The target was a helix-turn-helix protein, or possibly one domain of it. The antibody Fv sat on a site where helices met a short strand, offering hydrophobic side chains, charged groups and exposed backbone.

Target sequence: MNHVKRMLYGSLSQKYSNKEIADKLGMGVGTITKYFSRDGTPKNMTLETLYKLADMAGVVISFTFKDIPE

Starting antibody: VH: QVQLVQSGAEVKKPGASVKVSCKASGYTFTNDRISWVRQAPGQGIEWMGWISPRTRIANYAQKVQGRVTMTTDRSTSTAYMDLRSLRSDDTAVYYCARGNYDPSVIIGPYPGMDVWGQGTTVTVSS VL: DVVMTQSPLSLPVTLGQPASISCRSSQSLLFGDDINALNWFQQRPGQSPRRLIYKASNRASGVPDRFSGSGSGTDFTLKISRVEAEDVGFYYCMQGLQLPYTFGGGTKVEIK

Here is the predicted structure of the unmutated complex.
């Protein structure tokens, strides 16, 4: 999951600031920062939010049973 | 069979708007993004933007930003592209196309457009 | 925006002979360290575009094996091992790495 978040944020940040991401999703900037934090206690991300971020970035995310966190 | 069927040809004057429809069948409409591209007579292909039916997130090319709205209707599996303030250089064939999902990777780049509509000719003339 | 440059612009070819089309990008198309976000499309006269190749070298479903793609980073090639009459038309590369997605200018393949 950290690889997916790193790749996703790498793509997002090429086009958008954290404020622009937050505004598009109707969230606070601090929430976006916590989603992509490399340290501390990263905020949980819903599947809906993950798909919205993927759509903003233009990347494709696919899951199998082995990829789903417990 | 996966199919995208577009609305018919349009003739418009400068300053008007056009709304092209794209009805999808043969797959789960919310699984894939719908791109809109256009091709002016005798010219190459220009990507205008896409919309995700799942999230309703849209992305527009800068050249058409502010003049285009892309929407979907999930109940009819139909995508729409509304282009306003038409100019003569908007004369083109407009295509909708489905972006296909690539299950071979957990995360990957956009894999292109695997199914295309038949095209809608929009002519903008005085 | 990523600029996609195709060559040649026109490619007259003899039936049964190979054809090769070049596409260059203004920046690397590698997603991560290993996936090239490069697509090839065919547009036959009077028809919609058809996807031939994605990820630089993967043939789309239903595409004959005489079509192959290769290359990495910034330089990519579409090859037709033996051109058939039905291969006449325009060929376009497209990058899928970075919004807005951009196409090459096209290569017209015709039988001489």
């Amino acid at each position: 999951m950290n690889h997916v978040k790193r790749m996703l944020y790498g793509s997002l940040s090429q086009k958008y600031s954290n404020k622009e991401i937050a505004d598009k999703l109707g969230m606070g900037v601090g929430t976006i920062t916590k989603y992509f934090s490399r340290d501390g206690t990263p905020k949980n991300m819903t599947l809906e939010t993950l798909y919205k971020l993927a759509d903003m970035a233009g990347v494709v995310i696919s899951f199998t049973f082995k990829d789903i966190p417990e | 069979q996966v199919q995208l069927v577009q609305s018919g040809a349009e003739v418009k004057k400068p300053g008007a708007s056009v709304k092209v429809s794209c009805k999808a069948s043969g797959y789960t409409f919310t699984n894939d993004r719908i791109s809109w591209v256009r091709q002016a007579p005798g010219q190459g292909i220009e990507w205008m933007g896409w919309i995700s039916p799942r999230t309703r997130i849209a992305n527009y090319a800068q050249k058409v930003q502010g003049r285009v709205t892309m929407t979907t209707d999930r109940s009819t599996s139909t995508a729409y592209m509304d282009l306003r303030s038409l100019r003569s250089d908007d004369t083109a064939v407009y295509y909708c196309a489905r972006g296909n999902y690539d299950p071979s990777v957990i995360i990957g780049p956009y894999p292109g457009m695997d199914v295309w509509g038949q095209g809608t000719t929009v002519t903008v003339s005085s | 925006d990523v600029v996609m440059t195709q060559s040649p612009l026109s490619l007259p070819v003899t039936l049964g002979q190979p054809a090769s089309i070049s596409c260059r990008s203004s920046q690397s198309l590698l997603f991560g360290d290993d996936i090239n976000a490069l697509n090839w499309f065919q547009q036959r006269p009077g028809q919609s575009p058809r996807r031939l190749i994605y990820k630089a070298s993967n043939r789309a479903s239903g595409v004959p094996d005489r079509f192959s793609g290769s290359g990495s980073g910034t330089d990519f090639t579409l090859k037709i091992s033996r051109v058939e009459a039905e291969d006449v038309g325009f060929y376009y590369c497209m990058q899928g790495l970075q919004l807005p997605y951009t196409f090459g200018g096209g290569t017209k393949v015709e039988i001489k």

All structures and binding outcomes described here were predicted by a model, and none was measured experimentally. Residues are numbered sequentially along each chain, not by an antibody scheme.

At the start, heavy-chain CDR-H3 ran along the target strand at Val60 and Ser62, while CDR-H1 and CDR-H2 surrounded target Asp55. The light chain touched target Met7, Gly58 and Val59. Each mutant was made from the current lead, initially this antibody, and compared with it.

## Heavy-chain Ile106 and Gly108

Heavy-chain p.Ile106Leu with p.Gly108Leu made the antibody far less likely to bind, by the model. The original residues had formed backbone-to-backbone hydrogen bonds with target Ser62 and Val60, respectively. The mutant could not be placed reliably, so disruption of this pairing was plausible, but neither substitution could be singled out.

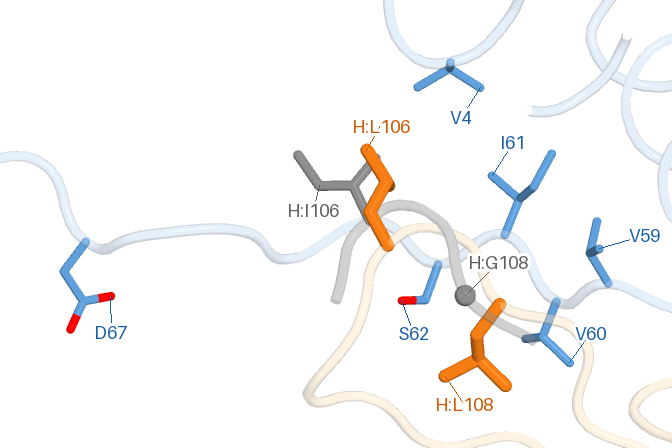
Heavy-chain p.Ile106Leu and p.Gly108Leu near target Val60 and Ser62, with old side chains gray, new ones orange and target residues blue. The close-ups each come from a single predicted structure, whose polar contacts are dashed; the text counts only contacts that most of the models share.

## Light-chain Phe31

With light-chain p.Phe31Tyr, predicted binding was essentially unchanged. Tyrosine lay against target Met7 and Val59 as phenylalanine had, and added a hydrogen bond to Ser11. Elsewhere, CDR-H3 gained packing on target Val60, while light-chain Tyr101 lost its bond to target Gly58. These changes may have cancelled out, and the starting antibody remained the current lead.

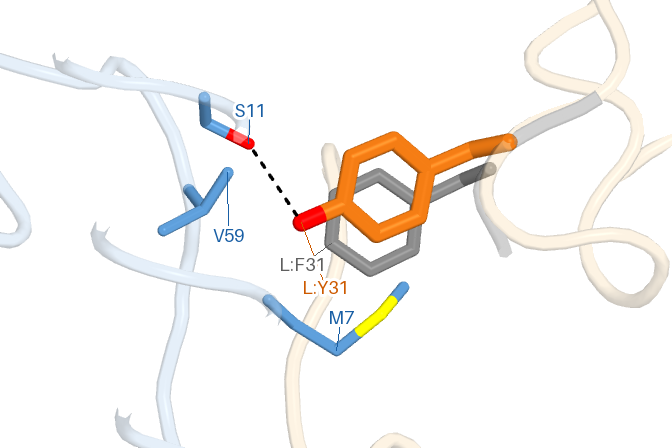
Light-chain p.Phe31Tyr beside target Met7, Ser11 and Val59.

## Heavy-chain Tyr101 and Asp102

The mutant carrying heavy-chain p.Tyr101Asn and p.Asp102Asn was much less likely to bind, according to the model. Tyr101 had rested on target Val60 and Ser62, which Asp102 only grazed. Losing the aromatic surface or altering the loop's shape could have been responsible, but no dependable structure emerged to tell.

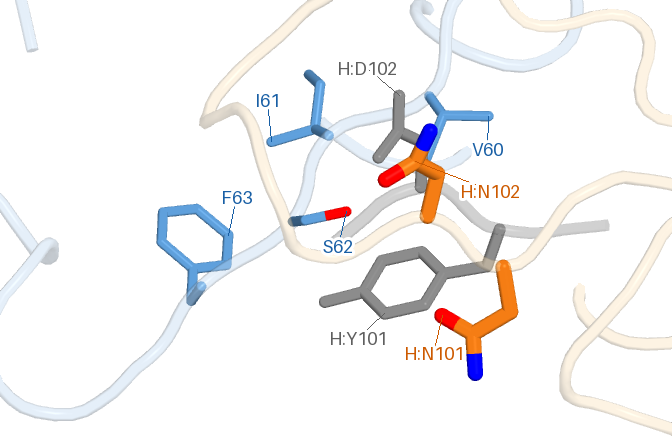
Heavy-chain p.Tyr101Asn and p.Asp102Asn near target Val60 and Ser62.

## Heavy-chain Arg33 and Tyr101

Combining heavy-chain p.Arg33Lys and p.Tyr101Gln lowered the modelled likelihood of binding. Lysine preserved the salt bridge to target Asp55 but lost arginine's hydrogen bonds to the backbone of Ala54 and Val59. Glutamine still touched target Val60, though no longer Ser62. Either loss could have mattered. Lysine matches arginine's charge, but its single amino group cannot bridge acceptors as widely as a guanidinium group.

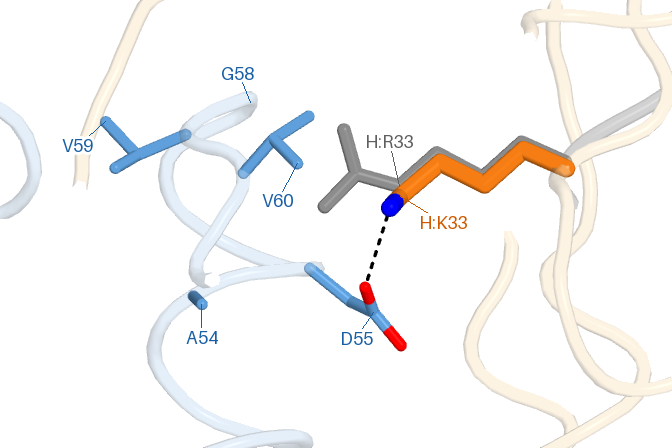
Heavy-chain p.Arg33Lys with target Ala54, Asp55 and Val59.

## Heavy-chain Tyr101 and Ile107

Heavy-chain p.Tyr101His plus p.Ile107Leu gave a mutant predicted to be less likely to bind. Histidine kept tyrosine's packing and added a hydrogen bond to target Ser62. Ile107 had nestled among target Val4, Met7, Leu8, Val59 and Ile61, whereas leucine missed Leu8. Light-chain Phe31 also lost contact with target Val59. Leucine's different branching may have fitted this patch less well, although its effect was not isolated.

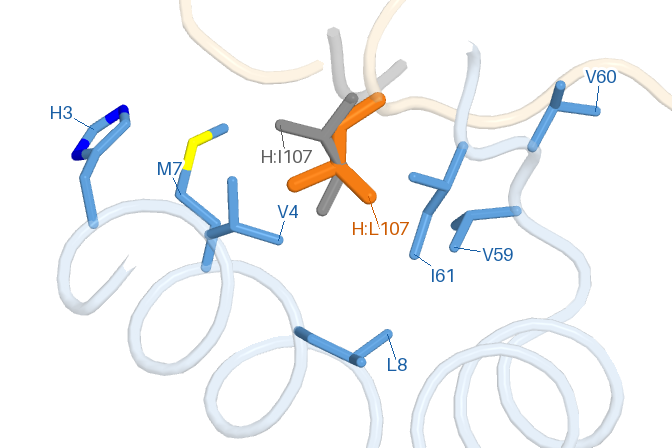
Heavy-chain p.Ile107Leu among target Val4, Met7, Leu8, Val59 and Ile61.

## Heavy-chain Ile107

After heavy-chain p.Ile107Lys, the model found binding far less likely. It gave no trustworthy placement for the mutant. Isoleucine had been surrounded by hydrophobic target side chains, so the probable cost was putting a charge where nothing could compensate for its lost water.

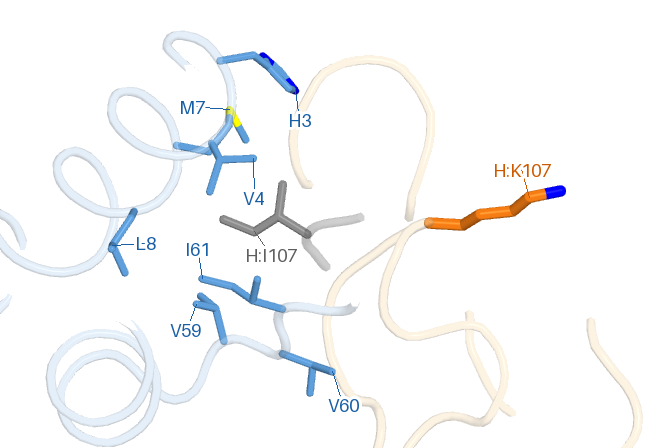
Heavy-chain p.Ile107Lys, overlaid on the earlier design's pose, near target Val4, Met7, Leu8 and Ile61.

## Light-chain Phe31 and Leu99

Light-chain p.Phe31Tyr with p.Leu99Trp made the antibody more likely to bind, by the model. Leu99 had only brushed target Lys15 and the stretch from Met56 to Gly58. Tryptophan packed against Lys15 and hydrogen-bonded to the Met56 backbone, while its own backbone bonded to Lys15. Tyr31 retained the packing on target Met7 and Val59.

Since p.Phe31Tyr alone had been neutral, the gain probably came from tryptophan, whose large ring offers both reach and a hydrogen-bond donor. Both substitutions were carried forward in the current lead.

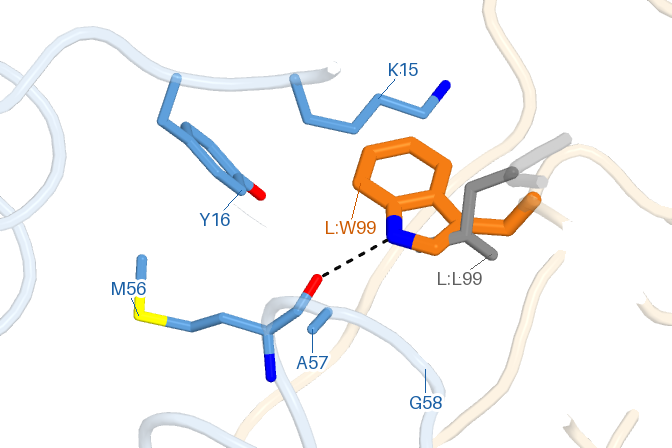
Light-chain p.Leu99Trp beside target Lys15, Tyr16 and Met56.

## Heavy-chain Val105

Heavy-chain p.Val105Ile left the predicted chance of binding about the same. Both residues bonded to target Ser62 through their backbone, which may explain why an extra carbon mattered little. Heavy-chain Arg33 lost a bond to the target Gly58 backbone that it made in the current lead. The substitution was not kept.

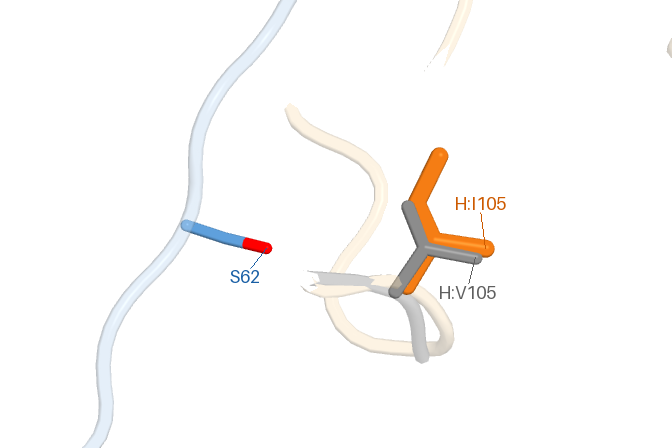
Heavy-chain p.Val105Ile next to target Ser62.

## Heavy-chain Trp50

With heavy-chain p.Trp50Tyr, the modelled likelihood of binding rose. Tryptophan had simply leaned on target Gly58. Tyrosine kept that contact and added hydrogen bonds to the backbone of Asp55 and Gly58, while heavy-chain Asn59 gained one to target Tyr16. A ring tipped with a hydroxyl apparently suited the exposed backbone at this helix end. This mutant became the current lead.

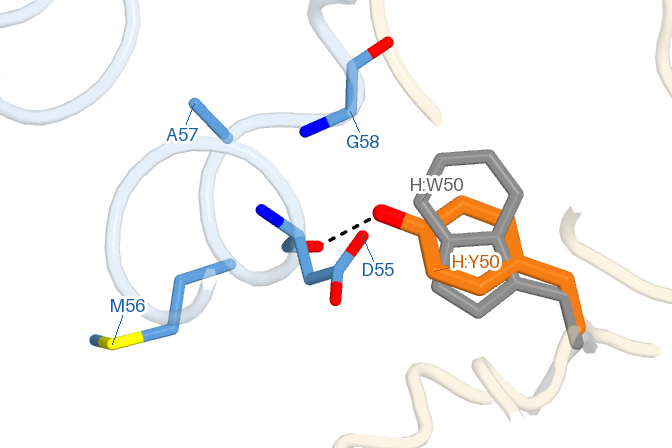
Heavy-chain p.Trp50Tyr with target Asp55 and Gly58.

## Light-chain Tyr101

The light-chain p.Tyr101Arg mutant was far less likely to bind in the model. Arginine preserved the bond to the target Gly58 backbone, but its neighbours' contacts shifted. Despite some gains elsewhere, heavy-chain Arg33 lost its Gly58 bond, and light-chain Trp99 lost its bond to target Lys15 and its packing on Tyr16. Another positive charge near heavy-chain Arg33 and target Lys15 may have unsettled the region.

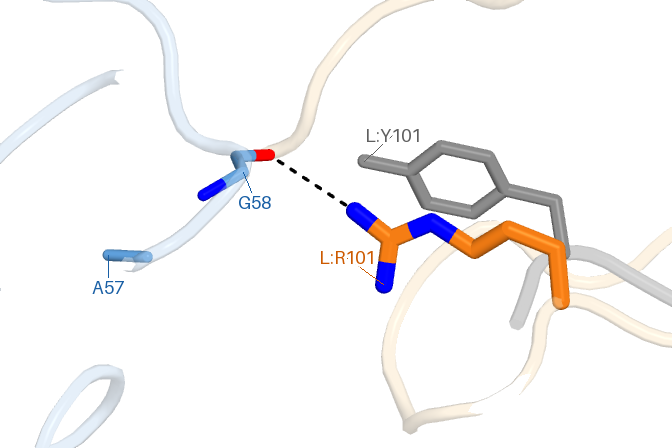
Light-chain p.Tyr101Arg near target Ala57 and Gly58.

## Heavy-chain Gly108

Heavy-chain p.Gly108Val reduced the predicted likelihood of binding. The backbone pairing with target Val60 survived, but heavy-chain Val105 and Arg33 lost their bonds to target Ser62 and Gly58, respectively. Glycine's small size or flexibility probably helped the loop settle along the strand.

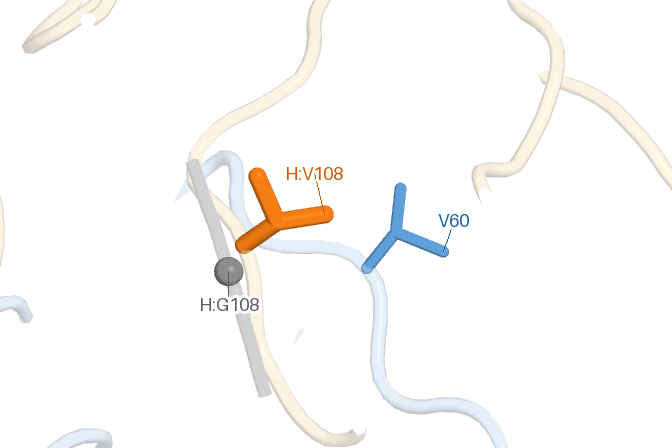
Heavy-chain p.Gly108Val beside target Val60.

## Light-chain Tyr31

Following light-chain p.Tyr31Gly, binding was computed to be less likely. The ring had covered target Met7 and Val59, whereas glycine made no lasting contact. A new hydrogen bond from light-chain Asp33 to target His3 seemingly failed to replace that hydrophobic packing.

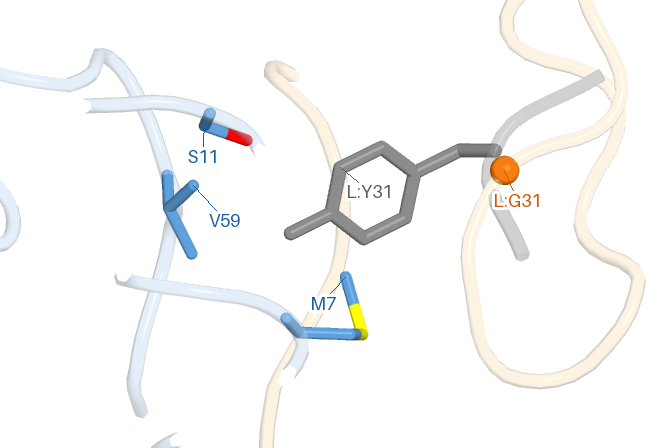
Light-chain p.Tyr31Gly with target Met7, Ser11 and Val59.

## Heavy-chain Arg33 and light-chain Tyr31

Together, heavy-chain p.Arg33Tyr and light-chain p.Tyr31Trp made binding less likely, by the model. Tyr33 hydrogen-bonded to target Asp55 and Val59 but lacked arginine's salt bridge and its bonds to the Ala54 and Gly58 backbone. Heavy-chain Asn59 and light-chain Tyr101 also lost bonds to target backbone. Trp31 still covered target Met7 and Val59, so the contacts pointed toward the loss of arginine without proving it responsible.

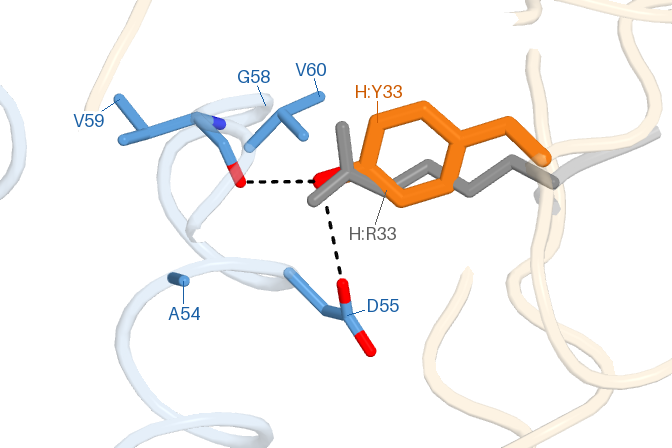
Heavy-chain p.Arg33Tyr among target Ala54, Asp55, Gly58 and Val59.

## Heavy-chain Thr55

The model judged the heavy-chain p.Thr55Glu mutant less likely to bind. Glutamate still lay against target Tyr51 and Lys52, but it lost threonine's hydrogen bond to target Asp55 and approached Glu48. Repulsion from these acidic residues probably outweighed any attraction to the lysine.

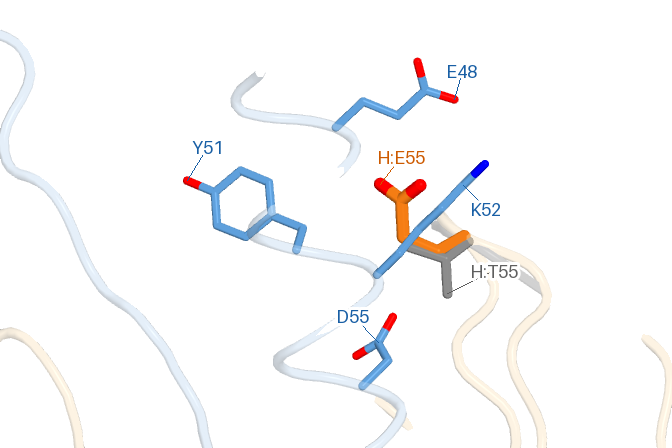
Heavy-chain p.Thr55Glu near target Glu48, Tyr51, Lys52 and Asp55.

## Heavy-chain Ile107 and Gly108

Pairing heavy-chain p.Ile107Val with p.Gly108Pro sharply lowered the predicted chance of binding. Valine lost the hydrophobic patch and only skimmed target Val60, while proline held no stable contact. The backbone pairing with target Val60 and Ser62 disappeared, along with light-chain contacts to Gly58 and Val59. Proline lacks a backbone NH and valine is shorter than isoleucine, so both could have contributed.

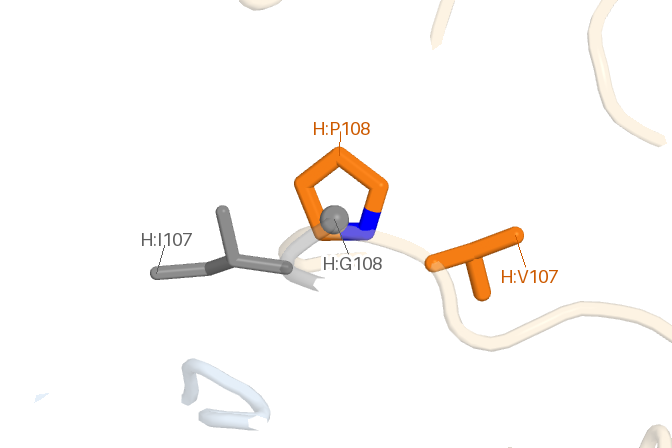
Heavy-chain p.Ile107Val and p.Gly108Pro, with the old antibody overlaid on the new pose and no target residue near enough to draw.

## Heavy-chain Arg33 and Tyr50

Heavy-chain p.Arg33Tyr with p.Tyr50Trp left the antibody much less likely to bind, according to the model. Tyr33 again lacked the salt bridge to target Asp55, and the restored tryptophan gave up tyrosine's bonds to the Asp55 and Gly58 backbone. Heavy-chain Val105 also lost its bond to target Ser62. The earlier result at position 50 suggested that the reversion explained part of the drop.

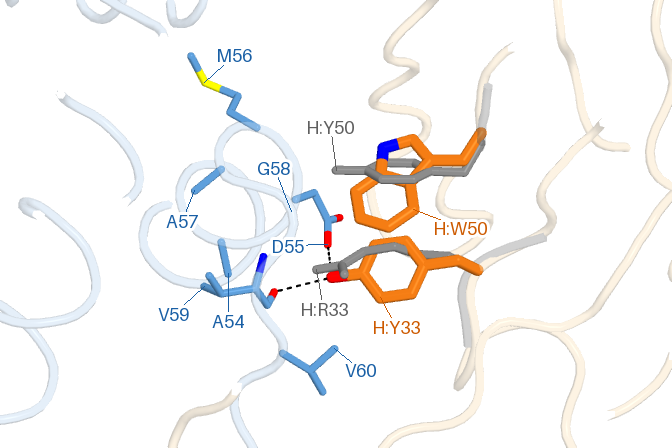
Heavy-chain p.Arg33Tyr and p.Tyr50Trp around target Asp55, Gly58 and Val59.

## Heavy-chain Ile106 and Gly108 revisited

For heavy-chain p.Ile106Val with p.Gly108Tyr, binding was predicted to be far less likely. Both residues kept their backbone pairing, and heavy-chain Tyr110 gained contact with target Val60. However, heavy-chain Arg33 lost its bond to target Gly58, and light-chain Tyr31 slipped off target Val59. Bulk at position 108 was again suspect, but these modest shifts did not explain so large a drop.

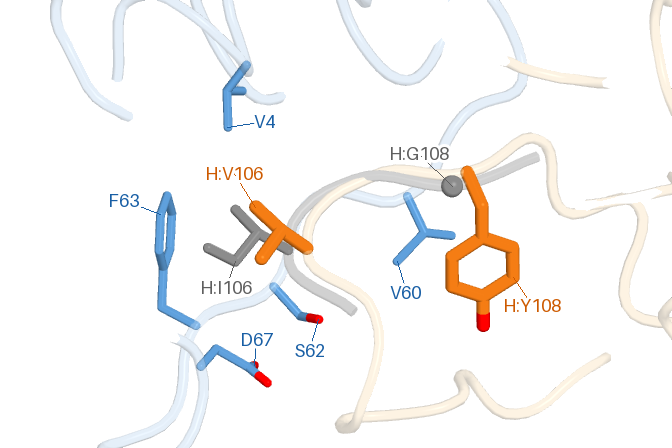
Heavy-chain p.Ile106Val and p.Gly108Tyr near target Val4, Val60 and Ser62.

## The resulting design and its lessons

The best design carried light-chain p.Phe31Tyr and p.Leu99Trp together with heavy-chain p.Trp50Tyr. By the model, it was far more likely to bind than the starting antibody, although its interface was predicted with only moderate confidence.

Final antibody: VH: QVQLVQSGAEVKKPGASVKVSCKASGYTFTNDRISWVRQAPGQGIEWMGYISPRTRIANYAQKVQGRVTMTTDRSTSTAYMDLRSLRSDDTAVYYCARGNYDPSVIIGPYPGMDVWGQGTTVTVSS VL: DVVMTQSPLSLPVTLGQPASISCRSSQSLLYGDDINALNWFQQRPGQSPRRLIYKASNRASGVPDRFSGSGSGTDFTLKISRVEAEDVGFYYCMQGLQWPYTFGGGTKVEIK

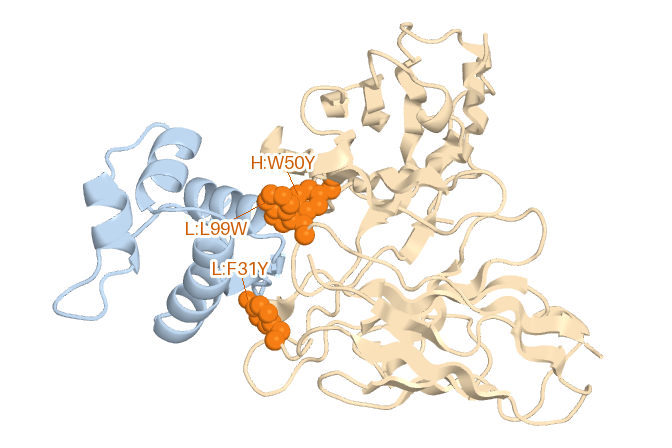
The whole final complex, with the target pale blue, the antibody pale orange and side chains that differ from the start as orange spheres.

Along the target strand, the predictions favored a CDR-H3 that paired its backbone with Val60 and Ser62, keeping glycine at heavy-chain 108 and isoleucine at 107 to fill the hydrophobic patch. Heavy-chain Tyr101 also seemed worth retaining, though it was never changed alone.

Around target Asp55 and Gly58, they favored hydrogen-bond donors: tyrosine at heavy-chain 50 and light-chain 101, threonine at heavy-chain 55 and, on evidence from paired substitutions only, a salt-bridging arginine at heavy-chain 33. They also favored an aromatic ring at light-chain 31, over target Met7 and Val59, and tryptophan at light-chain 99, reaching target Lys15, Tyr16 and Met56.

The changes to avoid, by these predictions, were bulk or proline at heavy-chain 108, positive charge at heavy-chain 107 or light-chain 101, negative charge at heavy-chain 55, and removal of the ring at light-chain 31.